The surface we are covering belongs to a DUF2924 domain-containing protein from a Planctomycetota bacterium. It consists of a loop, the helix that follows it, and the end of a neighbouring strand. Our binder is an antibody Fv, numbered sequentially along each chain.

Target: MATKKKSAGKRGRPTALTPGQVLERTFKGKALKLKVTEDGFVLDRKSYKSLTAAAKAATGYASISGTRFWMGNDAQGGAA

Starting design: VH: EVKLHQSGAELVNPGASVKISCKAPGYTFTYHWIEWVKQRPGHGLEWIGEILQKRTKKNYNEKFKDKATFTADTSSNTAYMQLSSLTSDDSAVYYCAKIPKMYWGQGTTVTVSS VL: DIELTQSPSSMYASLGERVTITCKASQDVGNMLNWFQQKPGKSPKTLIYHASKLADGVPSRFSGSGSGQDYSLIISSLEFEDMGIYYCLQDLMENQTFGGGTKLELK

Structure prediction before any mutation:
Amino acid sequence: MATKKKSAGKRGRPTALTPGQVLERTFKGKALKLKVTEDGFVLDRKSYKSLTAAAKAATGYASISGTRFWMGNDAQGGAA
Amino acid sequence: EVKLHQSGAELVNPGASVKISCKAPGYTFTYHWIEWVKQRPGHGLEWIGEILQKRTKKNYNEKFKDKATFTADTSSNTAYMQLSSLTSDDSAVYYCAKIPKMYWGQGTTVTVSS
Amino acid sequence: DIELTQSPSSMYASLGERVTITCKASQDVGNMLNWFQQKPGKSPKTLIYHASKLADGVPSRFSGSGSGQDYSLIISSLEFEDMGIYYCLQDLMENQTFGGGTKLELK
């Protein structure tokens, strides 16, 4: 079995996410849709390099955990 | 079921350091944040900080930045918190825990002698 | 940092009563709000995570509700073993914060 590794966990897309996937959540009554792309993420037609960058833009919180914000901190492989 | 096991109680002198261990299953240790929490006798819970070994990332509560240091040993699946320059205010039970669902260790009592 | 204010700080209740404990966040925490129970001499135990999700092994009399800045822990019918201290925690931010706790005592 080939070991397939994506080292996309630094500032980029976590390995549990695939391009084309949409992550949704509500914040302050506003529905937010984050689209996963090959090179990062798109929110409100703007590109971001990481989950945290998109979360900062969406909320204005400087110290937000983007992984927990977009993915709910559920126990998925790679704990993104 | 995730189980976290912490090192035993410590009785230490003021000014010394102590290092508390938290052993987790390799799966949990590698992929999840390990949280550190302080509870002084008769007080509530206080978040110290966290470590995510997979990404070599640590976050500290500002109050504890000069008090606590997190490390980890992947080969033994053990996270550590070192507390330095101990004073009586550091006498407490210290917990490790894992997010999400916050599975808790059994606690480590640190007593700083006066 | 996000402050969590729990109410009440302590209360007495009878067996079988419905108990509600609240946690108000200083800012919207996006349902990243968790509830723990701590019995005397024991480690905390997770009851509710992500505002409303019941943790494994926790009796169904416990539930969580709320959104935004206002969250509640509900015990539908109080039992003797429910005595203890209840804490909320937000983990939306990198710097996580606990509420001050609510001590629940039986009459």

At the outset, VL does most of the touching. Its first and third CDRs meet the target's Phe27 and Lys28, the loop from Tyr61 to Ser65, and Arg68 and Phe69 in the helix. VH adds a salt bridge to Arg68. Every structure and every change in binding here comes from computation, not measurement.

## VH Gln53

We begin in CDR-H2, changing VH glutamine 53 to alanine. The glutamine has no lasting contact with the target.

The change is predicted to be neutral, so the starting design remains the incumbent. Alanine makes no contact either, and although the pose shifts, this side chain seems to contribute little.

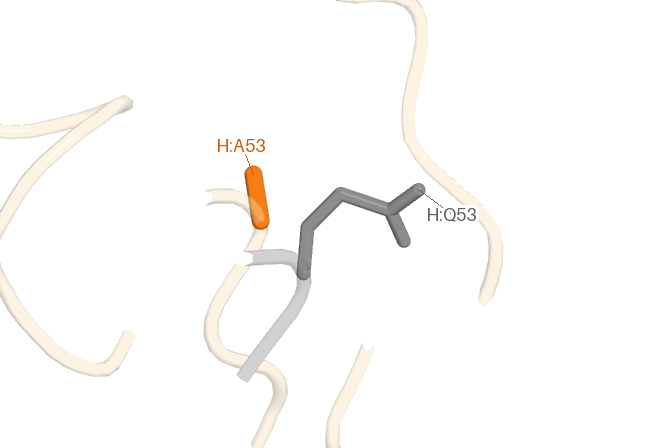
VH glutamine 53 to alanine, with the old side chain gray and the new one orange; target residues, blue in these close-ups, are too distant to appear. These views use one predicted model apiece and draw its polar contacts as dashes; the description keeps to bonds found in a majority of the models.

## VL Leu92

In CDR-L3 we change VL leucine 92 to isoleucine. The leucine rests against the target's Tyr61, Ile64 and Phe69 and shares a backbone hydrogen bond with Ser65.

This mutant outperforms the starting design in silico and becomes the incumbent. Isoleucine keeps all those contacts, while its neighbours adjust. VL Met32 gains the target's Phe69 and VL Gln96 gains Arg68, whereas VL Gln27 loosens from Tyr61 and VL Met93 leaves Ile64. Branching closer to the backbone may seat the same hydrophobic volume more snugly.

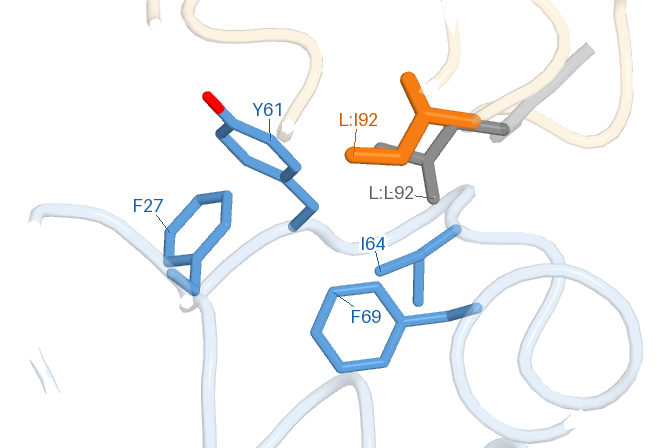
VL leucine 92 to isoleucine, with target Phe27, Tyr61, Ile64 and Phe69.

## VL Asp28 and Glu94

Two changes come together: VL aspartate 28 to tyrosine and VL glutamate 94 to glutamine. The aspartate lies against the target's Phe27 and Lys28, its backbone hydrogen-bonded to Tyr61. The glutamate touches Ser65 and pairs backbones with Ser63.

The pair is predicted to strengthen binding, and we keep both. The old contacts survive. Tyr28 adds a hydrogen bond to the backbone of the target's Lys28, and the backbone of Gln94 adds one to Arg68. An aromatic ring plausibly suits Phe27 better than a carboxylate does, but we cannot divide the credit.

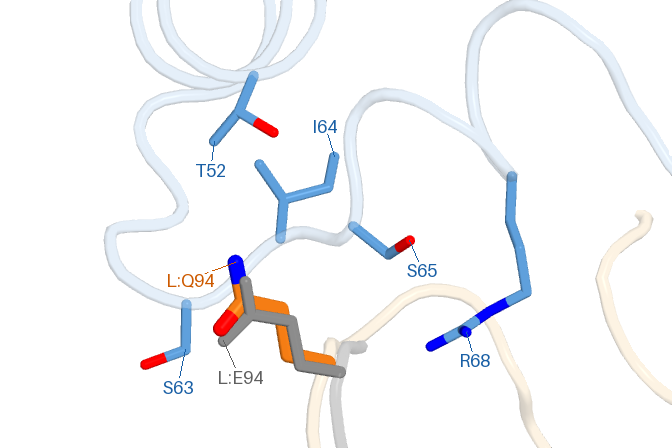
VL glutamate 94 to glutamine, with target Thr52, Ser63, Ile64, Ser65 and Arg68.

## VH Glu50

Now we change VH glutamate 50 to aspartate. This CDR-H2 glutamate forms the salt bridge with the target's Arg68.

The mutant ranks lower, and glutamate stays. Aspartate only grazes Arg68, and the pose moves. The charge is the same but the side chain is one methylene shorter, so reach is the likely problem.

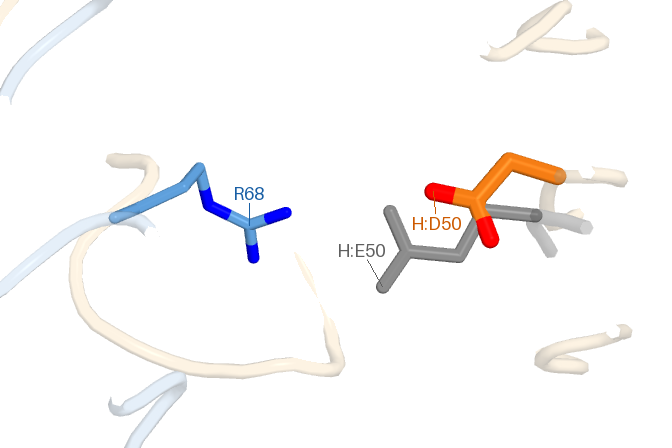
VH glutamate 50 to aspartate, with target Arg68.

## VH Tyr31 and VL Met93

Here we change VH tyrosine 31 to lysine and VL methionine 93 to leucine. The tyrosine contacts the target's Thr15 and Gln76. The methionine lies along Tyr61 and Ser63, with its backbone bonded to Arg68.

Together they are predicted to be deleterious, and neither is kept. Lys31 finds no steady partner. Leu93 holds Tyr61 and Arg68 but lets go of Ser63, and in the shifted pose VL Gln94 loses its bond to Arg68. A branched side chain may follow the target loop less well than methionine, though the lysine could also be responsible.

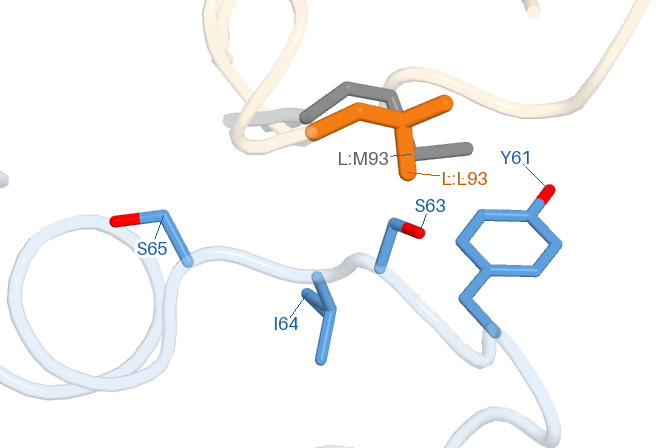
VL methionine 93 to leucine, with target Tyr61, Ser63, Ile64 and Ser65.

## VH Trp33

In CDR-H1 we change VH tryptophan 33 to aspartate. For all its size, the tryptophan merely brushes the target's Thr67.

The mutant ranks higher and takes over as the incumbent. Aspartate has no stable target contact, so the contacts do not explain the gain. Perhaps it helps to remove a bulky ring that was doing little at the interface.

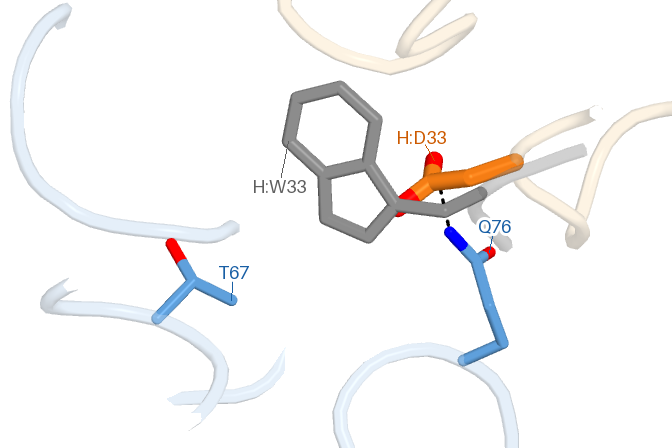
VH tryptophan 33 to aspartate, with target Thr67 and Gln76.

## VL Tyr49

Just before CDR-L2, in the framework, we change VL tyrosine 49 to leucine. The tyrosine makes only glancing contact with the target's Asn73.

This one underperforms in silico, so we retain tyrosine. Leucine has no persistent contact, and the pose shifts. So faint a lost contact is a thin explanation; the ring may also support the neighbouring antibody loops.

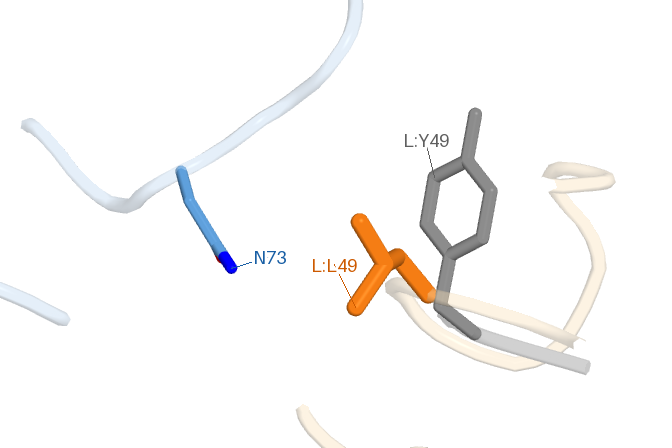
VL tyrosine 49 to leucine, with target Asn73.

## VL Ile92

We return to CDR-L3 and change VL isoleucine 92 to valine. The isoleucine touches the target's Tyr61, Ile64 and Phe69 and pairs backbones with Ser65.

The change is predicted to weaken binding greatly, and the incumbent stands. Valine keeps Ile64 and the backbone bond but loses both aromatic partners. The pose shifts, and VL Met93 picks up Ile64. Valine branches just as isoleucine does, so branching alone is apparently insufficient: the side chain must also be long enough to reach the rings.

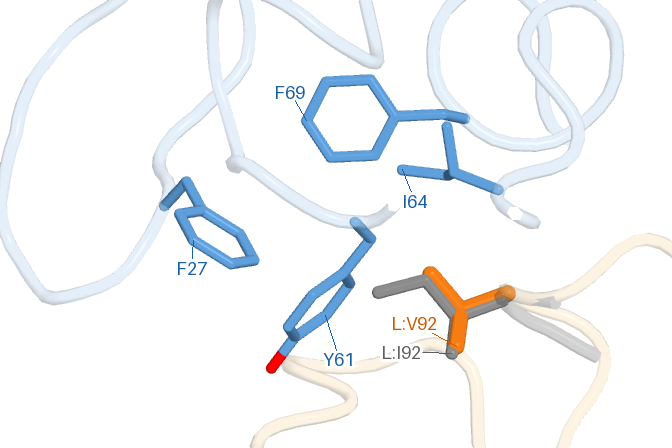
VL isoleucine 92 to valine, with target Phe27, Tyr61, Ile64 and Phe69.

## VL Gln27

In CDR-L1 we change VL glutamine 27 to tyrosine. By now the glutamine only skims the target's Tyr61.

The mutant ranks below the incumbent and is set aside. Tyrosine gets no better hold on Tyr61, while the pose moves and VL Ile92 loses the target's Phe69. Extra bulk at the rim seems to disturb packing at the centre.

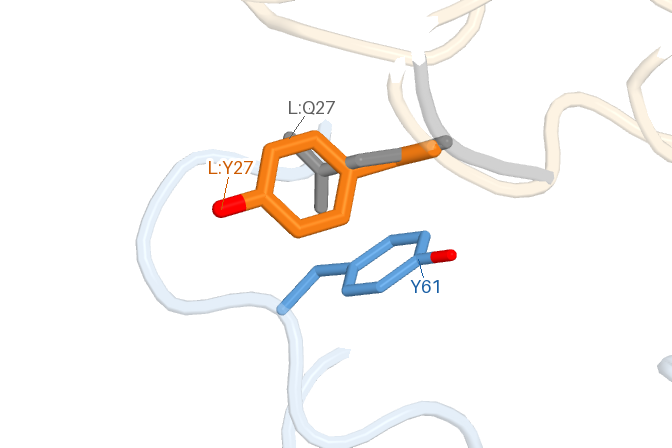
VL glutamine 27 to tyrosine, with target Tyr61.

## VH Tyr31

We next change VH tyrosine 31 to histidine. In the current incumbent, the tyrosine just grazes the target's Gln76.

The two designs rank about level, and tyrosine stays. Histidine makes no steady contact in the shifted pose, suggesting that the touch on Gln76 is worth little.

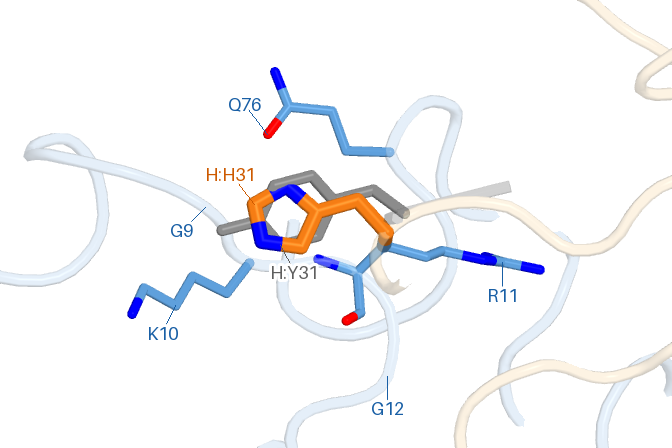
VH tyrosine 31 to histidine, with target Gly9, Lys10, Arg11, Gly12 and Gln76.

## VH Pro100 and VL Met93

This mutant changes VH proline 100 to serine and VL methionine 93 to valine. The proline, in CDR-H3, lightly touches the target's Asn73. The methionine still lies on Tyr61 and Ser63 and bonds through its backbone to Arg68.

It underperforms by a wide margin in silico, and we keep neither change. The pose shifts, leaving Ser100 brushing Gln76. Val93 retains Tyr61 and Arg68 but trades Ser63 for Ile64. Both replacements for methionine have thus lost Ser63, yet neither comes alone, and removing proline may also loosen CDR-H3.

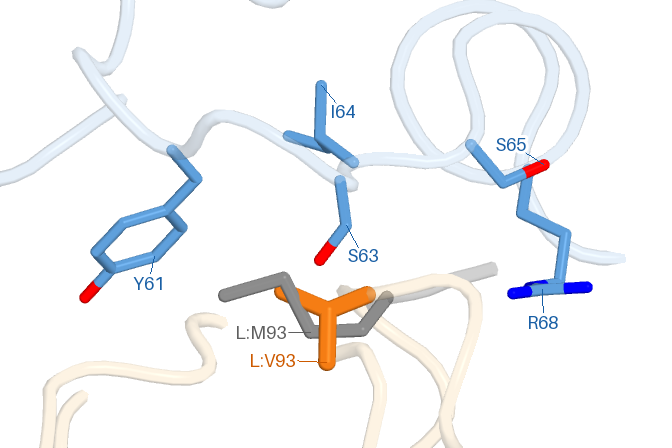
VL methionine 93 to valine, with target Tyr61, Ser63, Ile64, Ser65 and Arg68.

## VH Tyr31 revisited

Now we change VH tyrosine 31 to leucine, again starting from that faint contact with the target's Gln76.

Predicted binding is essentially unchanged, and so is the incumbent. The pose moves, and leucine has no regular partner. With histidine and leucine both tolerated, this position appears fairly permissive.

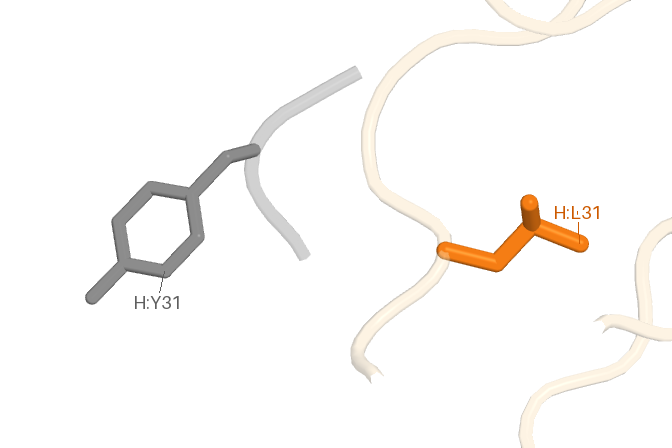
VH tyrosine 31 to leucine, with the old binder laid onto the new pose and no target residue near enough to draw.

## VH Asp33

We change VH aspartate 33 to leucine. The aspartate has no sustained contact with the target.

The prediction is neutral, so aspartate remains. Leucine does pack against the target's Arg68 in a shifted pose, but to no evident benefit. Since an acid and a hydrophobe fare alike, the earlier gain probably reflects losing tryptophan more than adding charge.

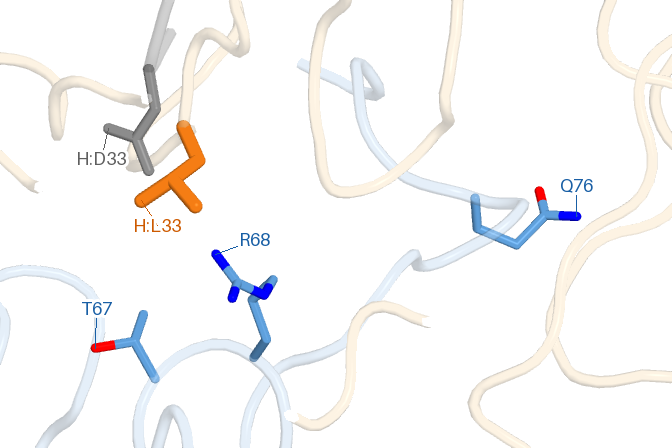
VH aspartate 33 to leucine, with target Thr67, Arg68 and Gln76.

## VL Asp91

Back in CDR-L3, we change VL aspartate 91 to serine. The aspartate packs against the target's Arg68 and hydrogen-bonds to it through the backbone.

The change is predicted to be beneficial, giving us a new incumbent. The pose shifts, and serine keeps the backbone bond while giving up the packing. Notice that the aspartate had no salt bridge with Arg68. A small neutral side chain may avoid the cost of partly burying a poorly paired charge.

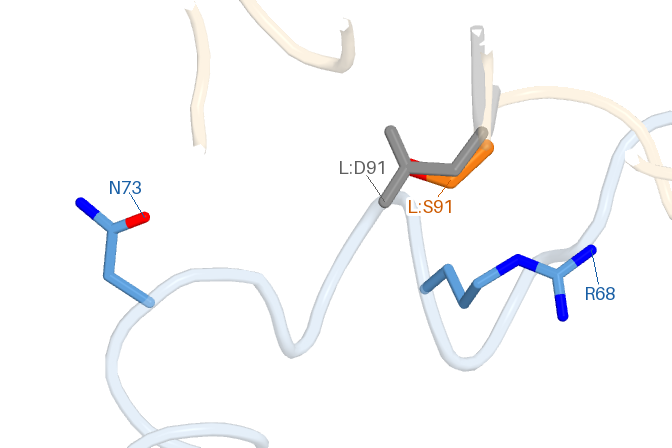
VL aspartate 91 to serine, with target Arg68 and Asn73.

## VL His50

In CDR-L2 we change VL histidine 50 to leucine. The histidine both rests on the target's Asn73 and hydrogen-bonds to it.

The mutant ranks about the same, and we keep histidine. Leucine loses both interactions as the pose shifts, which suggests that they add little or that the movement compensates.

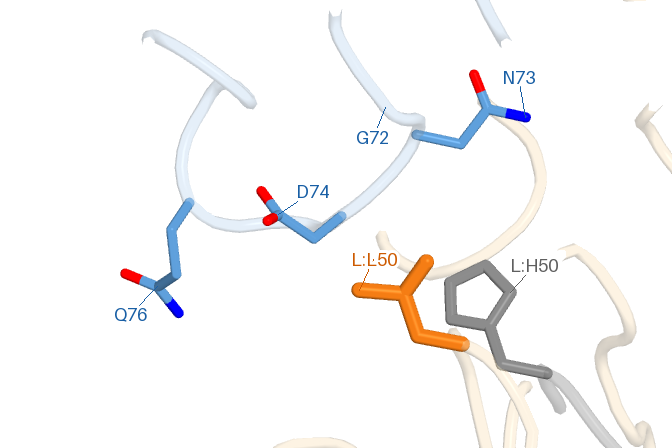
VL histidine 50 to leucine, with target Gly72, Asn73, Asp74 and Gln76.

## What the target wants

The best design overall carries VH Asp33 with VL Tyr28, Ser91, Ile92 and Gln94. It ranks far higher than the starting design, and its interface is predicted with confidence.

Final design: VH: EVKLHQSGAELVNPGASVKISCKAPGYTFTYHDIEWVKQRPGHGLEWIGEILQKRTKKNYNEKFKDKATFTADTSSNTAYMQLSSLTSDDSAVYYCAKIPKMYWGQGTTVTVSS VL: DIELTQSPSSMYASLGERVTITCKASQYVGNMLNWFQQKPGKSPKTLIYHASKLADGVPSRFSGSGSGQDYSLIISSLEFEDMGIYYCLQSIMQNQTFGGGTKLELK

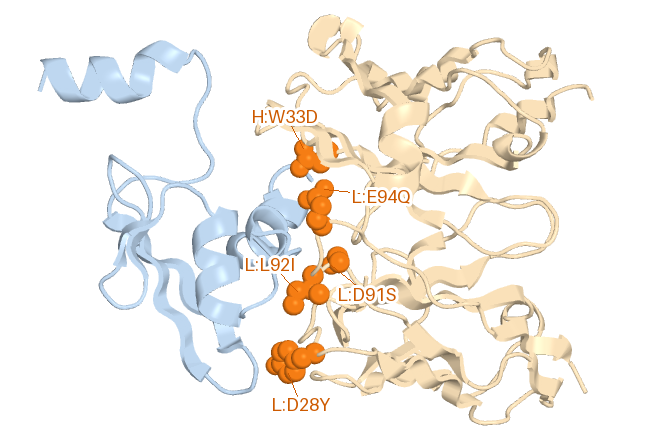
The whole final complex, with the target pale blue, the binder pale orange and side chains that differ from the start as orange spheres.

The predictions favor an interface built on CDR-L3. VL 92 needs a hydrophobic side chain that reaches the target's Tyr61, Ile64 and Phe69, with isoleucine the best tried. The backbone of this CDR bonds to Ser63, Ser65 and Arg68. Around Arg68, the predictions favor glutamate's reach at VH 50 and a small neutral serine at VL 91, with VL Met32 and Gln96 packing alongside. VL Tyr28 and Gln94 are supported as a pair, and VL Met93 and VH Pro100 are prudent to keep, though never tested singly.

They disfavor shortening VL 92 or VH 50, placing tyrosine at VL 27 or tryptophan at VH 33, and swapping VL Tyr49 for leucine. VH 31, VH 53 and VL 50 look more forgiving.